Q: What is the target, and where is its binding site?

A: It is a bacterial protein containing a DUF1844 domain. The site is a largely hydrophobic helical surface with an adjoining loop.

Q: The target sequence is: MEKEEQGQALDVFEHAAQSLDVWAAIAWSKLGLSPDIMDGTIGMDLAQAKAAIDIAAAFAGVLETHLDADDRRRVQGLVRDLRINFVQKSTEGT

The starting binder, a 92-residue minibinder, is: MSRLEKLEEARESFEEAFEDVSEFIEELEEKKEKAEEAIEELEEEGDEESEEELERQEMLLDKLKYFLPYFRSSAEILENAAEAAEERIEEQ

This is the structural model for those sequences.
Amino acid sequence: MEKEEQGQALDVFEHAAQSLDVWAAIAWSKLGLSPDIMDGTIGMDLAQAKAAIDIAAAFAGVLETHLDADDRRRVQGLVRDLRINFVQKSTEGT
Amino acid sequence: MSRLEKLEEARESFEEAFEDVSEFIEELEEKKEKAEEAIEELEEEGDEESEEELERQEMLLDKLKYFLPYFRSSAEILENAAEAAEERIEEQ
């Protein structure tokens, strides 16, 4: 608990929660449903959308035992919504 | 699903996510280098059209500098999670 470290100690679970939100935002943009977080363009890349969704779900797994019940439901709902939209976009292209 | 099977699925999920984030980071590092090169060239030209592109490249570079540390930390979290899952599997 020493305060002698330079730089801020990064709370792993706060960082994981921020990462989940960032990867969800990337997933939404790769589904063509929001602007890209870097350049603001709108495009669809389903392979990258799937990767981003799987990454977000991995962070949900990191957070699993550290979230209260309401936040767990919100996170699970977010991942579920992303997967539903991935299936919809995948079937529209076929 | 058995407890061992759930641990194996988690380990695989973390490891695959780590690999995907790492590849994404490599792509962003290349974009950062290209933006830096483009900025240097545009500053030498100095005409009005180059000034607009220069602003776009500088904004992109700022975002890359902001996001890259987050993505590197994300990869580290996933790598550590995969390692922790592997240790739990070896304890079985």
């Amino acid at each position: 608990m020493e305060k002698e470290e330079q730089g801020q100690a990064l709370d792993v679970f706060e960082h994981a929660a921020q990462s989940l939100d960032v990867w969800a935002a990337i997933a939404w943009s790769k589904l063509g449903l929001s602007p890209d977080i870097m350049d603001g363009t709108i495009g669809m890349d389903l392979a990258q959308a799937k990767a981003a969704i799987d990454i977000a779900a991995a962070f949900a797994g990191v957070l699993e035992t550290h979230l209260d019940a309401d936040d767990r439901r919100r996170v699970q709902g977010l991942v579920r919504d992303l997967r539903i939209n991935f299936v919809q976009k995948s079937t529209e292209g076929t | 699903m058995s407890r061992l099977e759930k641990l194996e699925e988690a380990r695989e999920s973390f490891e695959e996510a780590f690999e995907d984030v790492s590849e994404f980071i490599e792509e962003l590092e290349e974009k950062k280098e290209k933006a830096e090169e483009a900025i240097e060239e545009l500053e030498e030209e100095g005409d009005e059209e180059s000034e607009e592109e220069l602003e776009r490249q500088e904004m992109l570079l700022d975002k890359l500098k902001y996001f890259l540390p987050y993505f590197r930390s994300s990869a580290e979290i996933l790598e550590n999670a995969a390692e922790a899952a592997e240790e739990r599997i070896e304890e079985q």

How are mutations to this binder judged?

A: All structures and outcomes are computed, not measured. Each round mutates the reference, the best design so far, and is compared with it.

Q: Can the Ser13Phe, Ala17Leu, Ile77Phe variant out-bind the starting design?

A: No, it is predicted to fall far short, with no reliable pose. In the reference, first-helix Ser13 and Ala17 face target Ala58 and Ile55, while second-helix Ile77 meets target His15, Phe59 and Val62. Enlarging all three may crowd the interface.

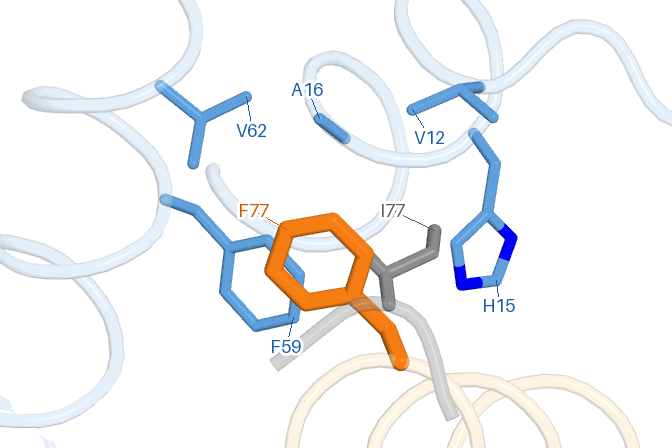
Ile77Phe near target His15, Phe59 and Val62, with the old side chain gray, the new orange and target residues blue. In every panel, a dashed line is a polar contact in that particular model; the description keeps to bonds found in a majority of the models.

Q: What effect does Phe67Leu have on predicted affinity?

A: Predicted affinity increases, making this the reference. On the second helix, Phe67 lies against target loop residues Ile37 and Met38; leucine keeps only Met38. The contacts do not explain the gain.

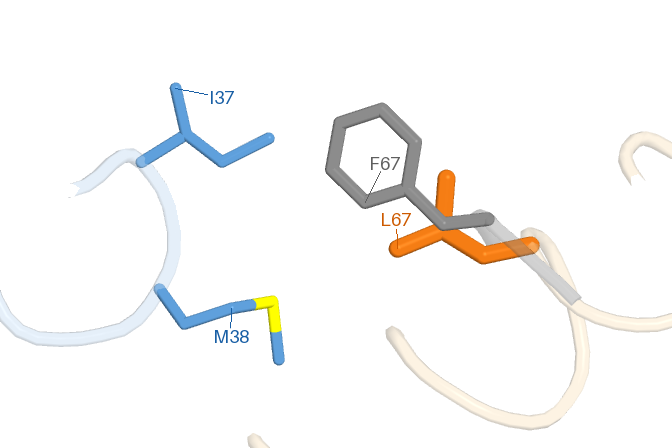
Phe67Leu beside target Ile37 and Met38.

Q: Explain what Phe71Tyr with Ser73Tyr does to binding.

A: It severely impairs modelled binding, leaving no dependable pose. The binder's Phe71 rests on target Val22 and Trp23, and its Ser73 on target His15. A buried hydroxyl at 71 or a bulky ring at 73 could be responsible.

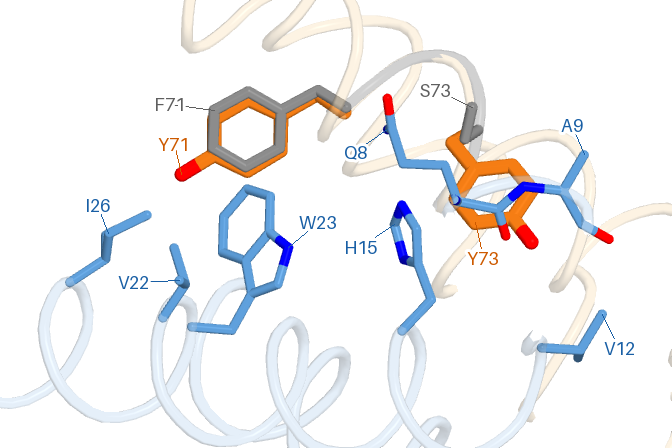
Phe71Tyr and Ser73Tyr, overlaid on the reference pose, near target His15, Val22 and Trp23.

Q: Tell me plainly whether Leu78Phe helps or harms.

A: It harms predicted binding greatly, and no convincing complex forms. Leu78, on the binder's second helix, nestles against target Ala58 and Phe59. Since this mutation comes alone, the spot probably suits leucine's shape and cannot accommodate a rigid ring.

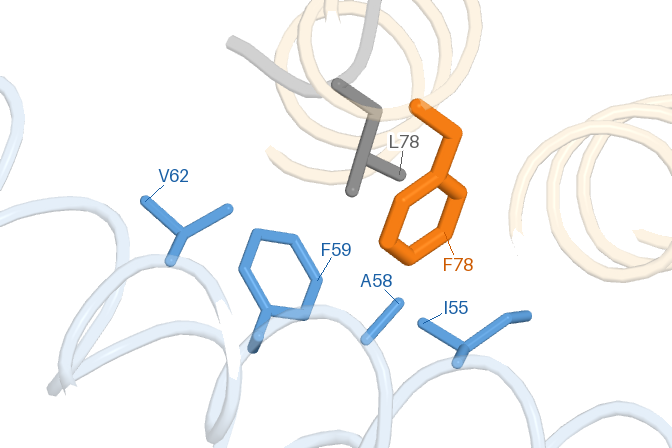
Leu78Phe beside target Ala58 and Phe59.

Q: Is Phe14Tyr with Ser73Val predicted to make a weaker binder?

A: Not weaker; stronger in the prediction, so both carry forward. First-helix Tyr14 keeps the ring's contacts with target Ala58, Gly61 and Val62, and its hydroxyl adds a hydrogen bond to the Gly61 backbone. Val73 still touches target His15, now with a nonpolar side chain. Either could contribute.

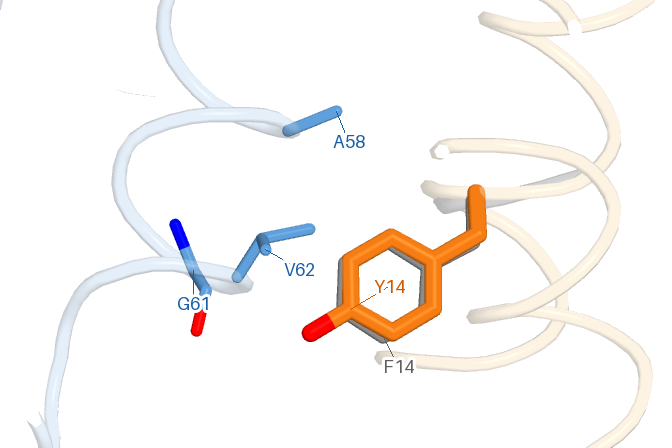
Phe14Tyr beside target Ala58, Gly61 and Val62.

Q: Is weaker binding predicted for Ala17Gln, Val21Lys and Leu67Asp?

A: Yes, far weaker binding is predicted, without a trustworthy pose. The binder's Ala17 and Val21 cover target Ile55, Val21 also meets target Trp23, and Leu67 meets target Met38. Burying polar or charged groups there probably sheds water without compensating bonds.

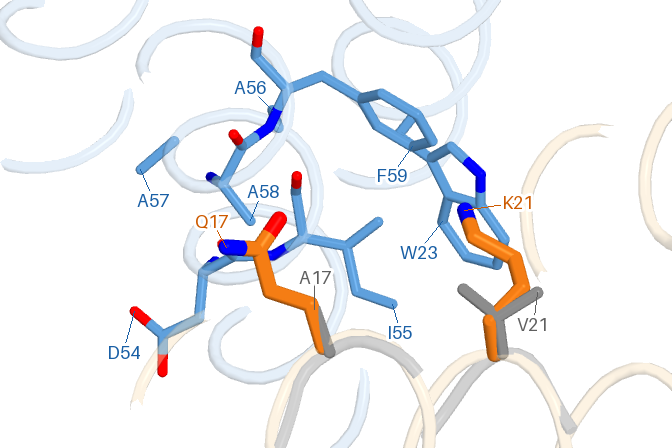
Ala17Gln and Val21Lys, overlaid on the reference pose, near target Trp23 and Ile55.

Q: Can Lys63Leu, Ser74Met and Leu78Val together beat the reference?

A: No, the variant is predicted to fall well short and has no credible placement. On the second helix, Lys63 hydrogen-bonds to the target's Met38 backbone and Ser74 to target Ser19. Their replacements cannot make those bonds, and Val78 has less reach toward target Phe59.

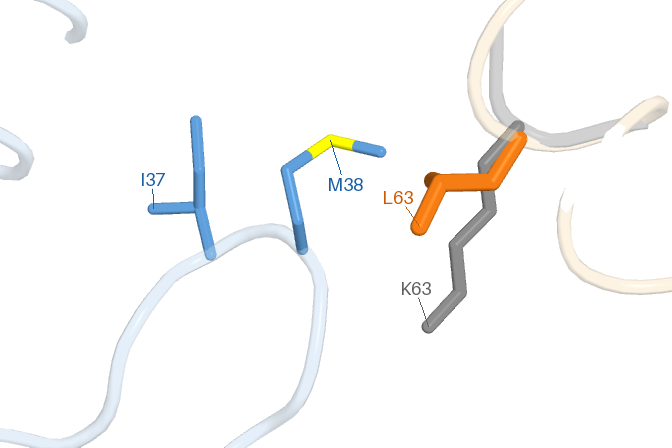
Lys63Leu, overlaid on the reference pose, near target Ile37 and Met38.

Q: Evaluate Lys63Ala, Phe71Ile and Ser74Asn together.

A: Computed affinity decreases sharply. The binder's Asn74 hydrogen-bonds to target Trp23 as well as Ser19, but Ala63 loses the backbone bond and only grazes target Met38. Ile71 keeps target Trp23 while losing Val22 and Ile26. The losses apparently outweigh the added bonding.

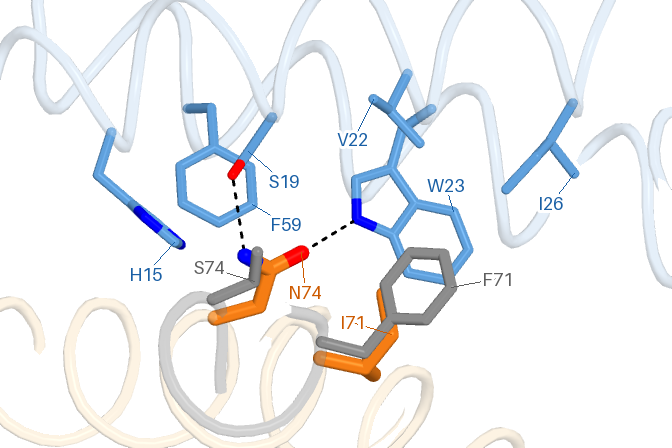
Ser74Asn and Phe71Ile near target Ser19, Val22, Trp23 and Ile26.

Q: What do Tyr14Met, Ala17Val and Leu60Val do to binding?

A: They strongly impair predicted binding, and the pose becomes unreliable. Methionine removes the binder's ring and hydroxyl beside target Gly61, while branched Val17 may crowd target Ile55. The binder's Leu60 only brushes target Met38, so it seems a less likely cause.

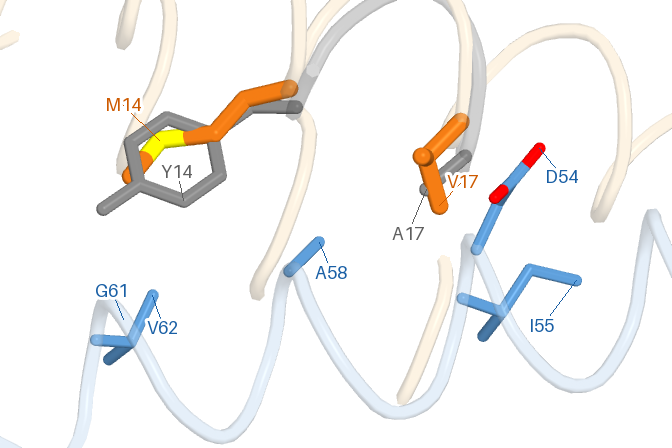
Ala17Val and Tyr14Met near target Ile55, Ala58, Gly61 and Val62.

Q: Do Phe24Val and Leu67Ile help or harm?

A: They harm modelled binding considerably. First-helix Val24 still touches target Trp23 but offers less surface than a ring, and Ile67 loses leucine's contact with target Met38. Both positions may need more reach.

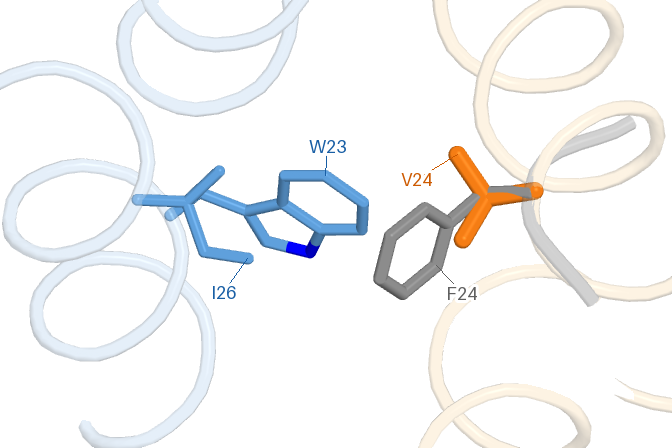
Phe24Val beside target Trp23 and Ile26.

Q: I wonder whether Lys34Ala, Glu44Ala and Ser74Asp weaken modelled binding.

A: No, they are predicted to strengthen it, giving a new reference. Where Ser74 hydrogen-bonds to target Ser19, the carboxylate of Asp74 also bonds to target His15 and Trp23, staying against Phe59. That network is the likeliest cause, though it is not isolated: binder positions 34 and 44 make no lasting target contact before or after.

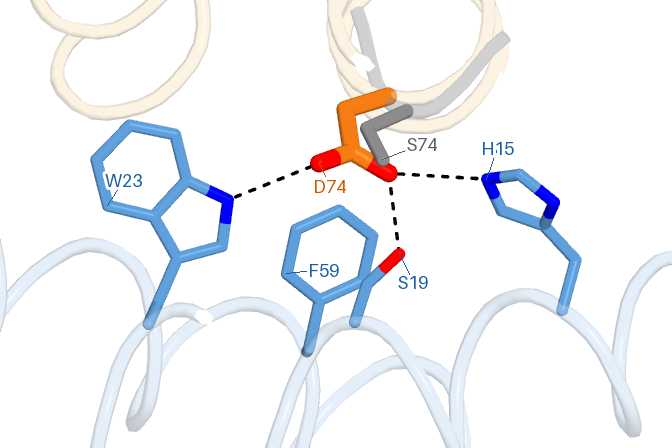
Ser74Asp among target His15, Ser19, Trp23 and Phe59.

Q: Is weaker binding expected from Phe24Ala, Leu60Ile and Leu78Ile?

A: Yes, much weaker binding is expected. Ala24 nearly loses target Trp23, Ile60 stays marginal at target Met38, and Ile78 touches target Ala58 besides Phe59. The binder's Tyr14 also loses its hold on target Gly61, suggesting that the altered packing shifts the helix.

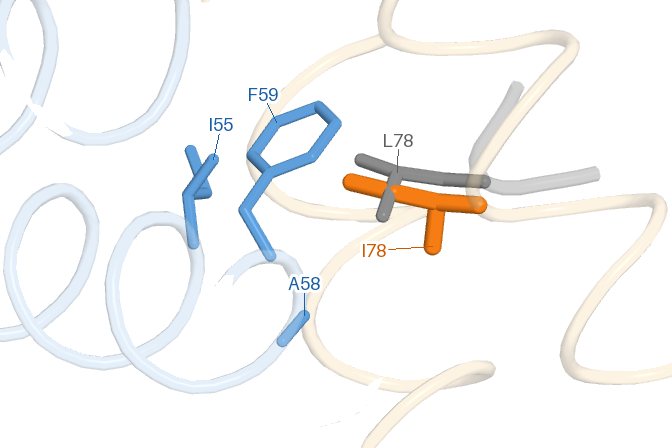
Leu78Ile beside target Ile55, Ala58 and Phe59.

Q: Can the Ser13Ile, Ala17Trp, Phe24Leu variant out-bind the reference?

A: No, it is predicted to lag far behind, with no settled pose. Tryptophan probably cannot fit where the binder's Ala17 meets target Ile55. Ile13 also adds bulk near target Ala58, and Leu24 removes the ring against target Trp23.

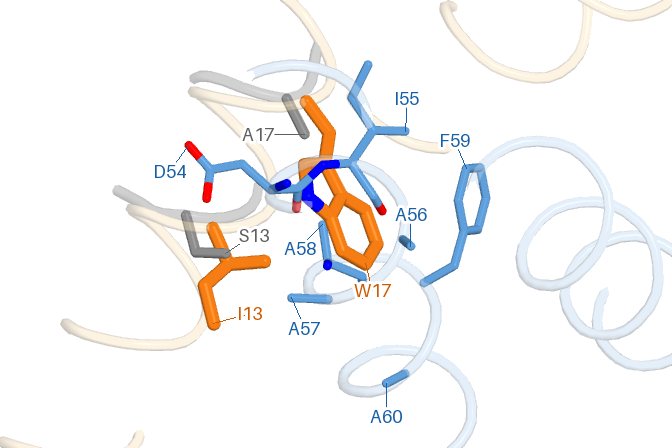
Ala17Trp and Ser13Ile, overlaid on the reference pose, near target Ile55 and Ala58.

Q: How do Leu67Tyr, Tyr70Arg and Glu87Arg affect computed affinity?

A: Predicted affinity increases, and all three join the reference. Tyr67 extends beyond target Met38 to Ile37 and Val22. Arg70 gives up tyrosine's hydrogen bonds to target Ser19 and only skims target His15 and Gln18, while binder position 87 stays out of contact. The binder's Phe24 gains target Ile26 and Gln48. Broader packing may explain the gain, as may added positive charge facing an acidic target.

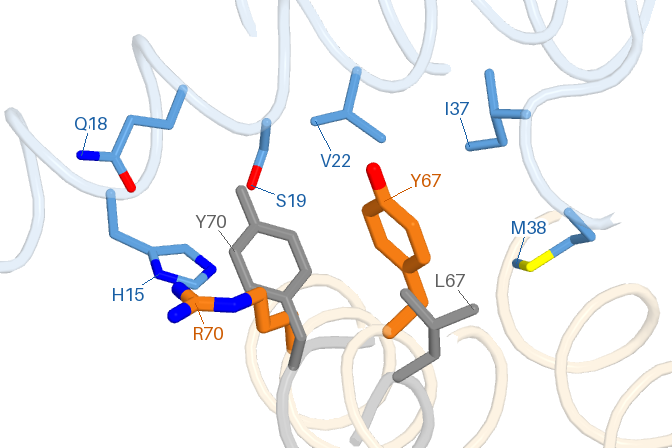
Tyr70Arg and Leu67Tyr near target His15, Gln18, Ser19, Val22, Ile37 and Met38.

Q: Explain what Asp20Leu, Asp74Ser and Leu78Tyr do.

A: They badly impair computed binding, and no secure pose remains. Leu20 would remove a negative charge near target Asp54, but Ser74 gives up the carboxylate that bridges target His15, Ser19 and Trp23. Tyr78 puts a ring against target Ala58 and Phe59, recalling the costly Leu78Phe.

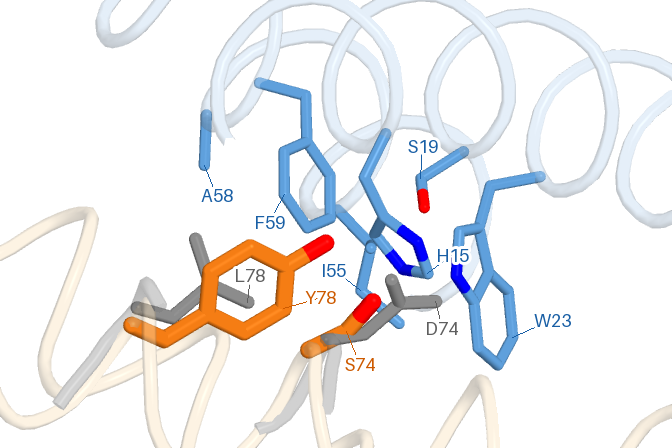
Leu78Tyr and Asp74Ser, overlaid on the reference pose, near target His15, Ser19, Trp23, Ala58 and Phe59.

Q: Plainly, do Asp20Ser and Val73Ile help or harm?

A: Neither, really; predicted binding is about the same, so the reference stays. First-helix Ser20 removes the like-charge pairing with target Asp54 and keeps target Ile55, but loses Ala51. Ile73 touches target His15 as valine does. The effects may be small or cancel.

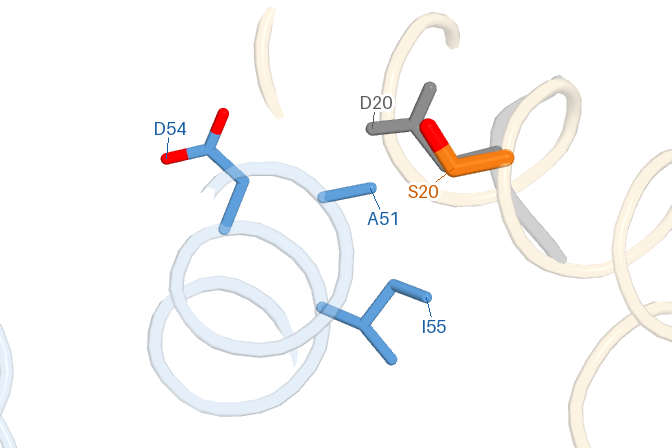
Asp20Ser near target Ala51, Asp54 and Ile55.

Q: Are Glu12Asp, Asp20Leu and Val73Thr predicted to make a weaker binder?

A: Not weaker, just roughly equivalent in the prediction, and none is kept. Leu20 retains target Ala51 and Ile55 without the charge, though the binder's Glu16 now approaches target Asp54. Thr73 keeps target His15, and binder position 12 remains out of contact. Asp20Leu therefore seems an unlikely cause of the earlier loss of pose.

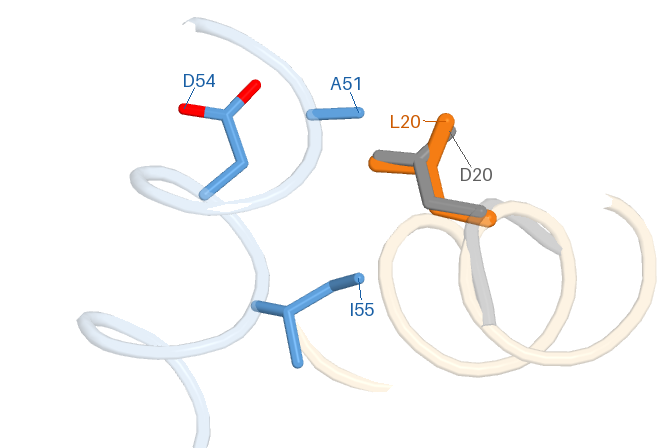
Asp20Leu near target Ala51, Asp54 and Ile55.

Q: Which design is best overall?

A: The one from round 14, carrying Phe14Tyr, Lys34Ala, Glu44Ala, Phe67Tyr, Tyr70Arg, Ser73Val, Ser74Asp and Glu87Arg. It is predicted to bind far better than the start, with a confidently modelled interface.

Its sequence is: MSRLEKLEEARESYEEAFEDVSEFIEELEEKKEAAEEAIEELEAEGDEESEEELERQEMLLDKLKYYLPRFRVDAEILENAAEAAERRIEEQ

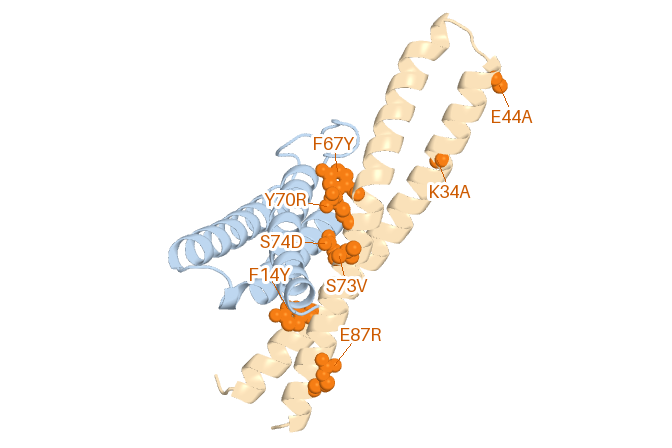
The final complex, with the target pale blue, the binder pale orange and side chains differing from the start as orange spheres.

Q: What does this target want from a binder?

A: The predictions favor closely fitted hydrophobic side chains around a few polar anchors. On the binder's first helix, that means Tyr14 bonding to the target's Gly61 backbone, small Ala17 and nonpolar Val21 over target Ile55, and Phe24 against target Trp23.

On the second helix, they favor Lys63 and Tyr67 at the target's Met38 loop, Phe71 over target Val22, Trp23 and Ile26, and Ile77 and Leu78 against target Phe59. Asp74 supplies an acceptor for target His15, Ser19 and Trp23. Binder positions 20 and 73 tolerate several substitutions, with valine, isoleucine or threonine serving at 73.

The predictions disfavor a ring at 78, extra bulk at 17, smaller side chains at 24 or 71, and charges buried against hydrophobic surface. Only the ring at 78 is tested alone; the other cautions are inferred from combined mutations.